# A nanobody against an MmcQ/YjbR family DNA-binding protein

The target is an MmcQ/YjbR family DNA-binding protein from the Terrabacteria group, and the sequence used here may be a single domain of it.

Target sequence: MSDRPATVDDVHRIAAGMPHVTRIEGPKAGNAIYQVGGKSFVFFRTPRPDAVDPDTGEKYPDVIVIWVESEADKLALTQDPSSPFFTTPHFDGHPSVLVRASRLTEVAVSEVRELIQDAWLSRASKRRAQQWLSRDG

The site is largely helical, with some neighbouring loops. It combines acidic residues (Glu69, Asp73, Glu111, Glu114 and Asp118) with nonpolar ones such as Ala72, Leu75, Ala76, Leu77 and Phe85. The binder is a nanobody (VHH), numbered sequentially along its chain.

Starting nanobody: QVQLQESGGGLVQAGGSLRLSCAASAAISDLRKIGWYRQAPGKERAAAAAAFRSGRTFAADSVKGRFTISRDNAKNTVYLQMNSLKPEDTAVYYCAAKQLGSRGSDYWGQGTQVTVSS

All structures and effects on binding described here come from computation, and none has been measured. Each variant is compared with the parent sequence, meaning the best design up to that point.

## Contacts from CDR2 and CDR3

Binder Arg56, in CDR2, lies against the target's Leu77 and Phe85 and forms a salt bridge with Glu111. What does Arg56Gln do?

Prediction: The modelled interface deteriorates sharply, and the variant has no reliable pose. Glutamine is shorter and uncharged, so it probably cannot both cover the nonpolar residues and pair with the acid. Arg56 stays.

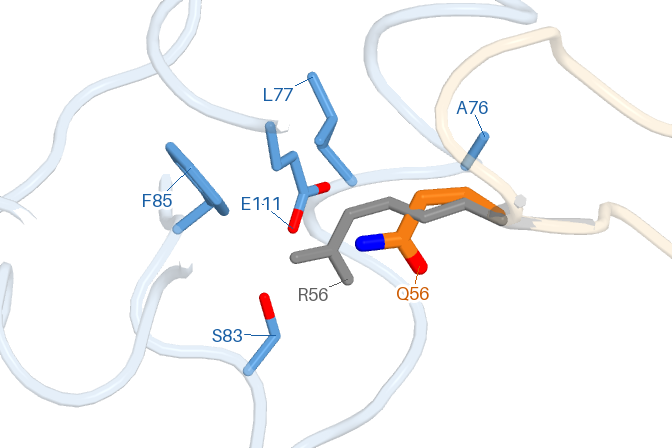
Arg56Gln overlaid on the parent's pose near target Leu77, Phe85 and Glu111, with the old side chain gray, the new one orange and target residues blue. In every panel, a dashed line is a polar contact in that particular model; the discussion ignores those that don't recur across predictions.

Also in CDR2, Phe52 rests on the target's Ala72, Asp73 and Ala76. How does Phe52Pro fare?

Prediction: This variant is predicted to bind more weakly and is dropped. Its placement on the target is uncertain. Proline offers little reach toward the helix, and its constrained backbone may also distort the binder here.

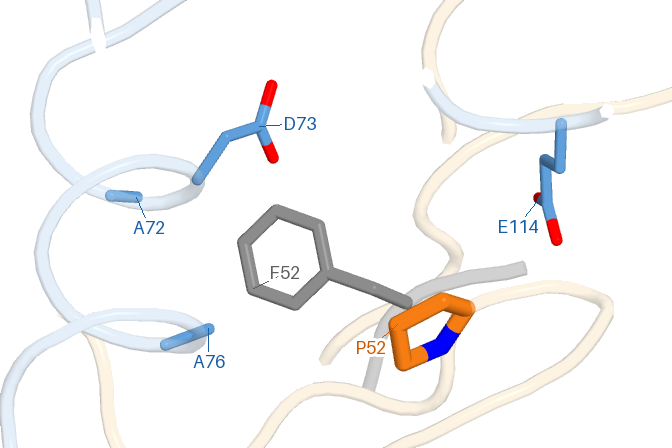
Phe52Pro beside target Ala72, Asp73 and Ala76.

CDR3 residue Arg103 hydrogen-bonds to the target backbone at Ser122 and Ala124. What follows from Arg103Gly?

Prediction: The modelled interface deteriorates, with no dependable docking, so arginine is kept. Glycine has no side chain to donate those hydrogen bonds, and it may loosen the loop as well.

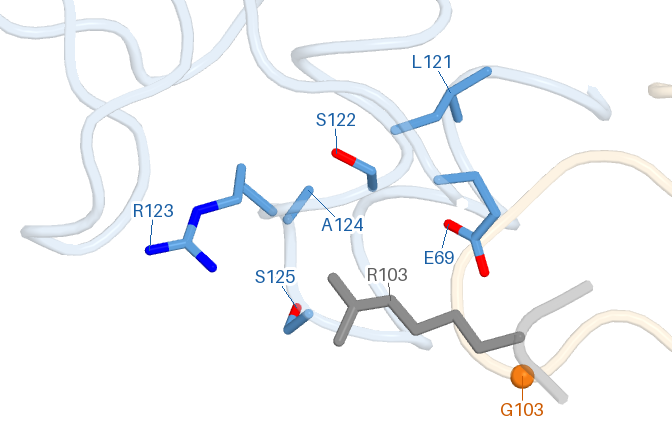
Arg103Gly with target Leu121, Ser122, Arg123 and Ala124.

Arg56Lys alters the binder residue that spans target Leu77, Phe85 and Glu111. What is the effect?

Prediction: Binding is expected to be much weaker, the pose is unresolved, and the parent stands. Positive charge alone is evidently insufficient. Lysine lacks arginine's flat guanidinium group, which can both lie against nonpolar surfaces and donate hydrogen bonds to a carboxylate.

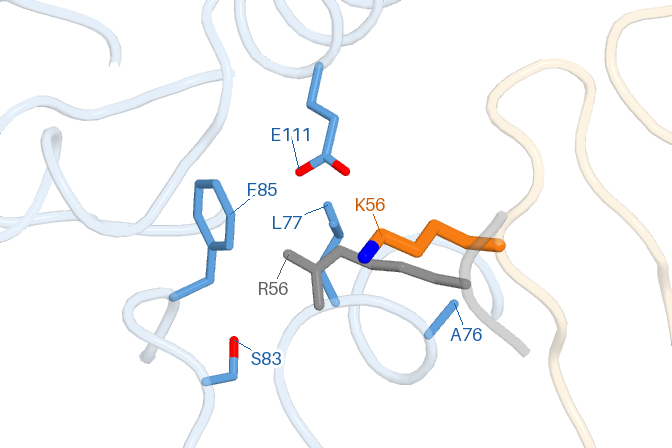
Arg56Lys near target Leu77, Phe85 and Glu111.

Gly104, in CDR3, has no persistent contact with the target. How does the complex respond to Gly104Asn?

Prediction: The modelled interface holds about level, and the substitution is not adopted. Asn104 also stays clear of the target, which probably explains the tolerance. Elsewhere, binder Arg32 gains a salt bridge with target Asp118, without an overall benefit.

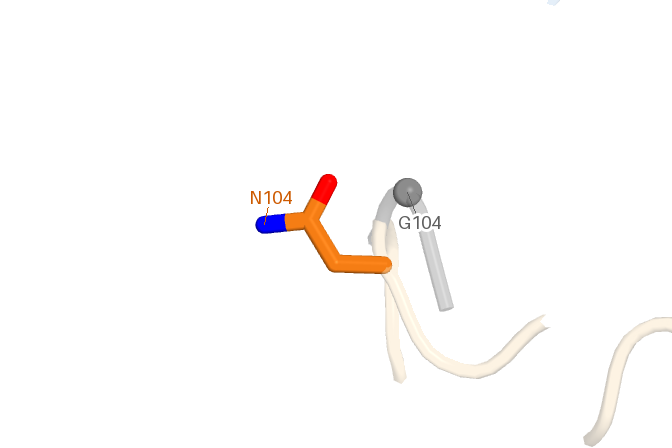
Gly104Asn, with no target residue near enough to be drawn.

## CDR2 and the helical face

What happens when Arg56Asn replaces the binder's link to target Leu77, Phe85 and Glu111?

Prediction: A large loss of binding is predicted, and no convincing pose emerges. Asparagine is neutral and even shorter than glutamine, so it probably falls short of both the nonpolar patch and the acid. The parent is retained.

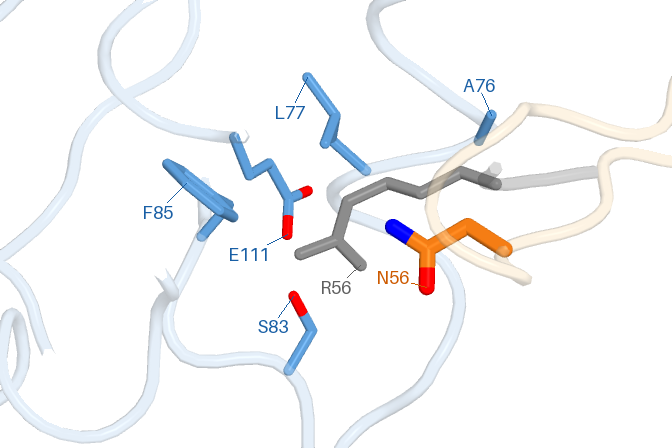
Arg56Asn facing target Leu77, Phe85 and Glu111.

Binder Ser54 sits against target Glu111. What does Ser54Val bring?

Prediction: The variant is predicted to bind more weakly and is set aside. Its position on the target is unclear, but a branched, nonpolar side chain is plausibly a poorer neighbour for a carboxylate than a small hydroxyl is.

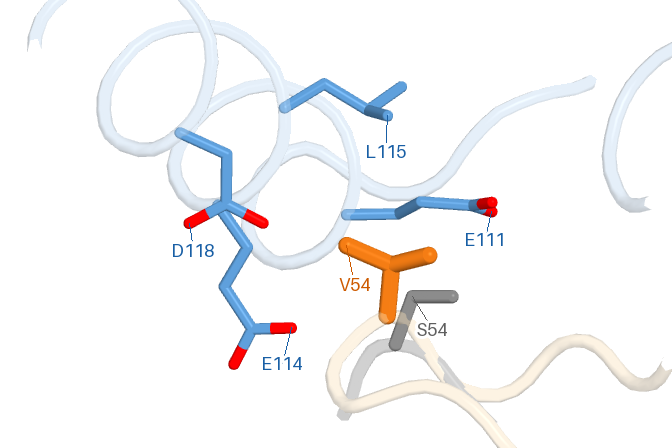
Ser54Val alongside target Glu111, Glu114 and Asp118.

The ring of binder Phe58 covers target Leu75 and Ala76. How does Phe58Thr compare?

Prediction: The modelled interface deteriorates, and the variant cannot be placed with confidence. Threonine is smaller and partly polar, so it probably buries less of this hydrophobic surface. Phe58 remains.

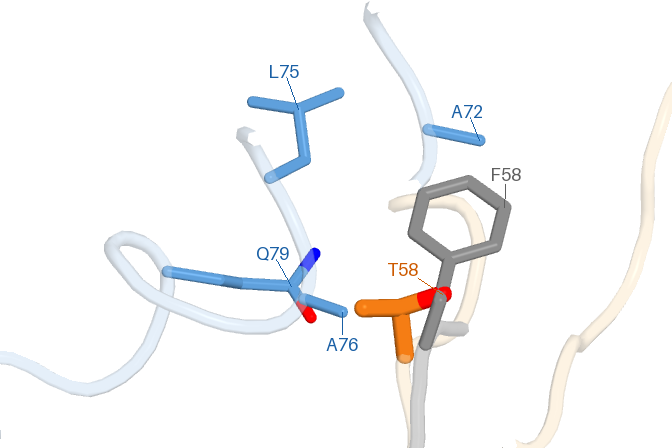
Phe58Thr overlaid on the parent's pose, near target Ala72, Leu75, Ala76 and Gln79.

Phe52Leu changes the binder side chain lying over target Ala72, Asp73 and Ala76. What is the result?

Prediction: The modelled interface improves greatly, and this variant becomes the parent sequence. The pose shifts, with Leu52 settling against Ala76 and Leu77. Binder Ser54 gains a hydrogen bond to Glu111, while binder Arg32 leaves Glu69 and Asp73 to touch Glu114 and form a salt bridge with Asp118. Leucine may fit the helix better than the bulky ring while keeping the reach that proline lacks, though the gain could also come from the wider rearrangement.

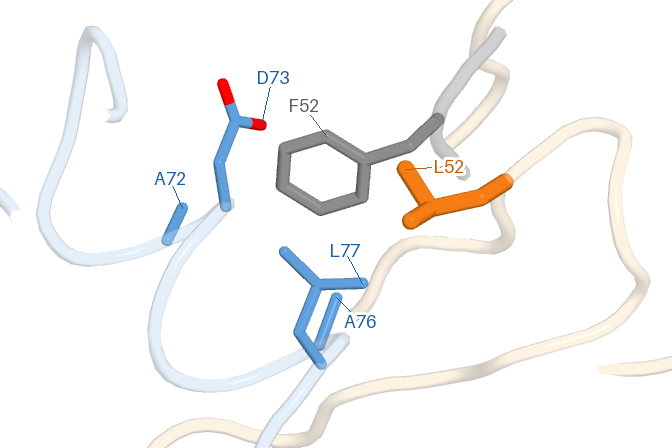
Phe52Leu with target Ala72, Asp73, Ala76 and Leu77.

Binder Ser54 now both touches target Glu111 and hydrogen-bonds to it. What comes of Ser54Leu?

Prediction: Much weaker binding is predicted, so serine stays. Leu54 presses against Glu111 and Glu114, but the hydrogen bond is gone. As with valine, the likely cost is nonpolar bulk beside acids that prefer a polar partner or water.

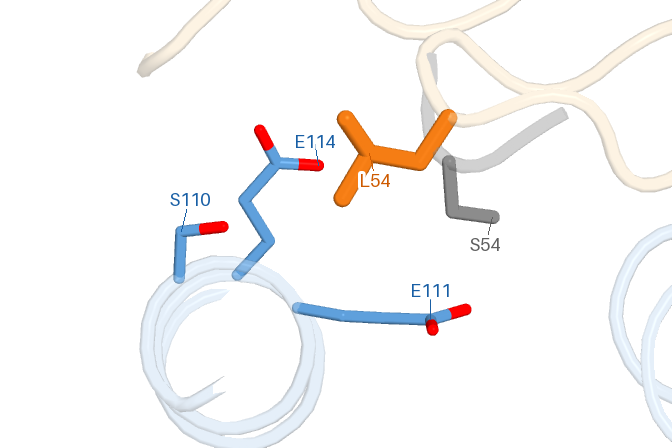
Ser54Leu next to target Ser110, Glu111 and Glu114.

In the current parent, binder Arg56 still contacts target Leu77, Phe85 and Glu111. How does Arg56Tyr perform?

Prediction: The modelled interface deteriorates severely, leaving no trustworthy pose, and the variant is discarded. An aromatic ring could in principle suit Leu77 and Phe85, but tyrosine cannot supply the salt bridge and may be too rigid for the space.

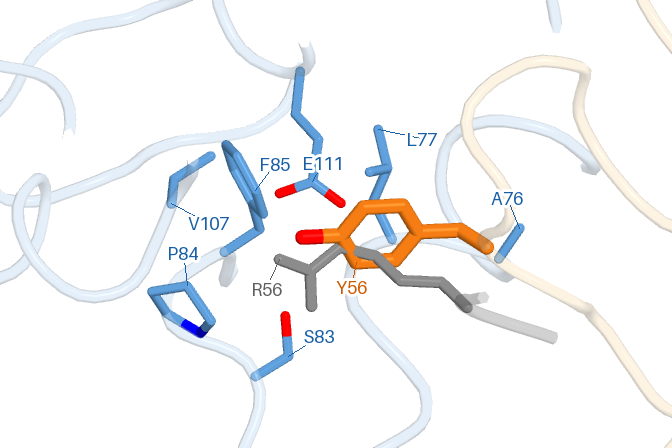
Arg56Tyr among target Leu77, Phe85, Val107 and Glu111.

## Contacts from CDR1 and CDR3

Lys33, in CDR1, forms a salt bridge with target Asp73. What does Lys33Ile do to the interface?

Prediction: This variant is predicted to bind more tightly and takes over as the parent sequence. Ile33 nestles against Ala72 and Asp73, and binder Leu52 now touches Asp73 too. Binder Arg32 moves from Glu114 and Asp118 back to Glu69 and Asp73, forming a salt bridge with the latter, while binder Arg53 loses its salt bridge with Glu114. The likely explanation is that isoleucine adds packing while Arg32 takes over the charge pairing.

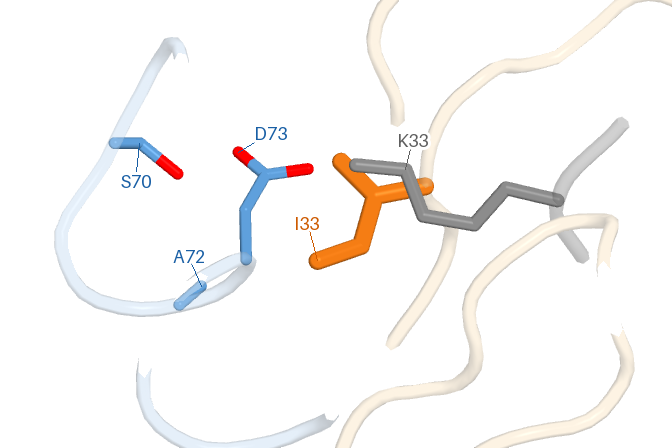
Lys33Ile beside target Ser70, Ala72 and Asp73.

Gly101, in CDR3, only grazes target Leu121 and Leu133. What is the effect of Gly101Asn?

Prediction: Computed binding is essentially unchanged, so the parent keeps its glycine. Asn101 leans on Leu133, and binder Arg53 regains its salt bridge with Glu114. A polar amide may simply gain little from touching a leucine.

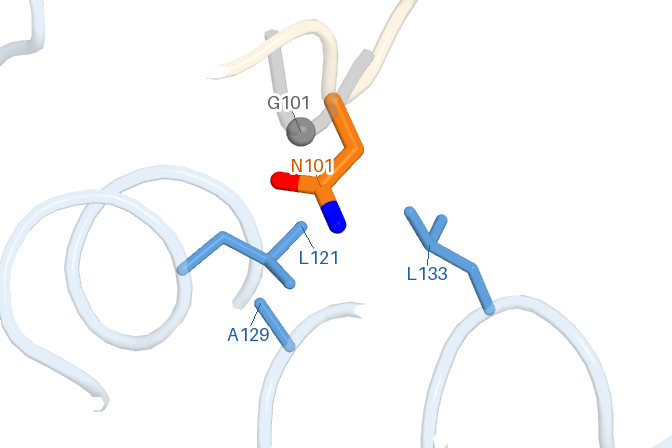
Gly101Asn near target Leu121, Ala129 and Leu133.

Its CDR3 neighbour Leu100 rests on target Leu133. How does Leu100Pro fare?

Prediction: The modelled interface improves, and the substitution is carried forward. Pro100 itself only brushes Glu69, Asp118, Leu121 and Leu133. However, the backbone of binder Gly101 now hydrogen-bonds to Glu69, binder Arg103 lies against Ser122, and binder Arg32 packs against Asp73. Proline probably helps indirectly, by holding CDR3 in a shape that presents its neighbours well.

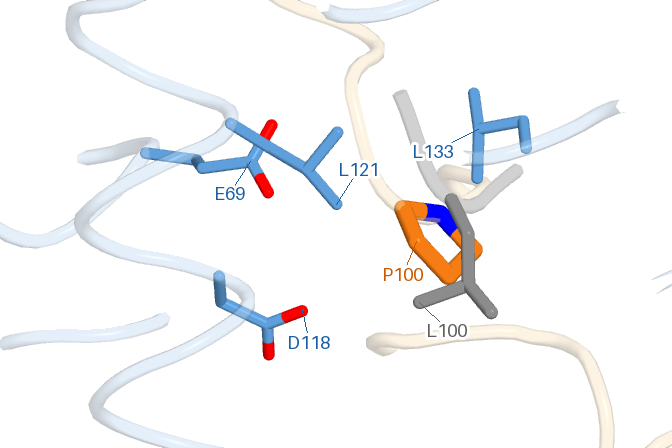
Leu100Pro with target Glu69, Asp118, Leu121 and Leu133.

## Across the three CDRs

With Ile33, Leu52 and Pro100 in place, binder Arg56 lies against target Leu77, Phe85 and Glu111 and forms a salt bridge with that glutamate. What does Arg56Gln do in this setting?

Prediction: Binding is again predicted to be far weaker, with no settled pose, and Arg56 is kept. The gains elsewhere apparently cannot make up for losing its combination of reach, packing and charge.

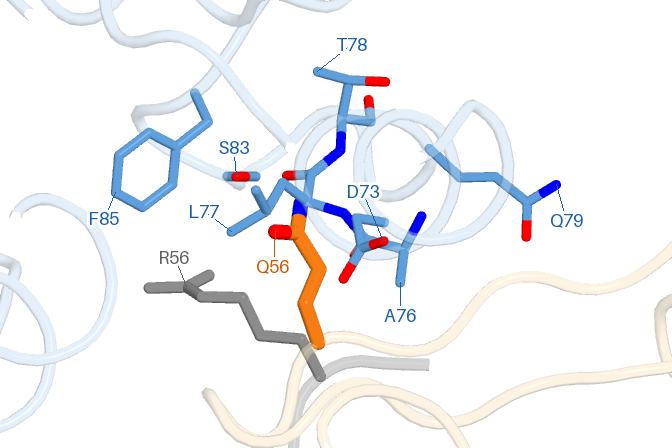
Arg56Gln overlaid on the parent's pose, near target Ala76, Leu77 and Phe85.

Gln99, in CDR3, makes only glancing contact with target Glu69. What follows from Gln99Arg?

Prediction: The modelled interface neither improves nor deteriorates appreciably, and the parent stands. Arg99 finds no lasting partner, and binder framework residue Lys64 loses contact with target Gln79. Added positive charge seems to offer little unless it reaches an acid.

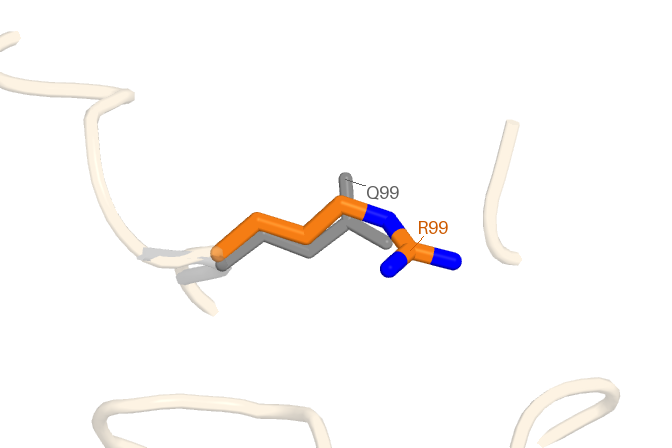
Gln99Arg, with no target residue within drawing range.

Asp30, in CDR1, has no steady contact with the target. How does Asp30Ser compare?

Prediction: Expected binding stays about the same, and the substitution is not taken up. Ser30 does not engage the target either, so removing this negative charge appears to matter little.

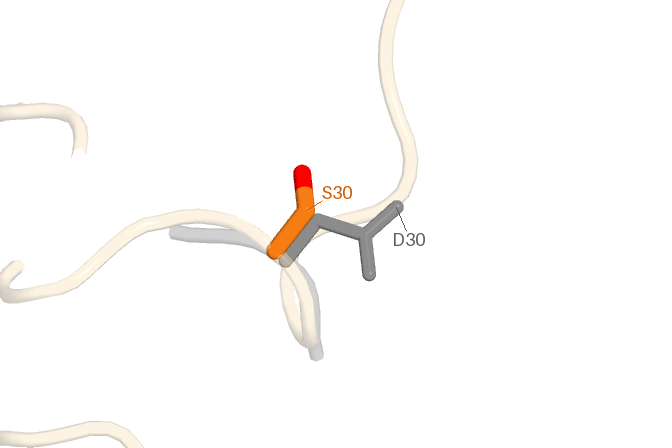
Asp30Ser, with no target residue close enough to appear.

## What the target wants from a binder

The best design is Lys33Ile + Phe52Leu + Leu100Pro. It is predicted to bind much more tightly than the starting nanobody, and its interface is modelled with confidence.

Best design: QVQLQESGGGLVQAGGSLRLSCAASAAISDLRIIGWYRQAPGKERAAAAAALRSGRTFAADSVKGRFTISRDNAKNTVYLQMNSLKPEDTAVYYCAAKQPGSRGSDYWGQGTQVTVSS

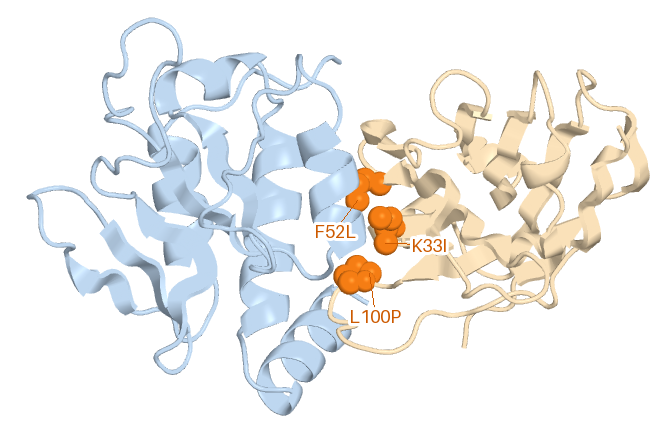
The whole complex, with the target pale blue, the binder pale orange and the side chains that differ from the start shown as orange spheres.

The predictions favor arginine at binder position 56 above all, where it joins the target's Leu77 and Phe85 to Glu111. Glutamine, lysine, asparagine and tyrosine each cost a great deal. Nearby, position 54 suits a small polar residue, with serine hydrogen-bonding to Glu111.

Along the target helix from Ala72 to Gln79, the predictions favor well-fitted hydrophobic side chains: isoleucine at binder position 33, leucine at 52 and phenylalanine at 58. In CDR3, they favor proline at 100, probably for loop shape, and arginine at 103 to hydrogen-bond with the target backbone.

In the best design's model, binder Arg32 also pairs with target Glu69 and Asp73, and binder Arg53 with Glu114 and Asp118, though neither arginine is tested by substitution. The binder backbone adds hydrogen bonds from Ala59 to Gln79 and from Gly101 and Ser102 to Glu69.

The changes to avoid, on these predictions, are replacing Arg56, putting nonpolar bulk at 54, using proline at 52, shrinking Phe58 to threonine and stripping the side chain from Arg103. The substitutions tried at 30, 99, 101 and 104 make little computed difference.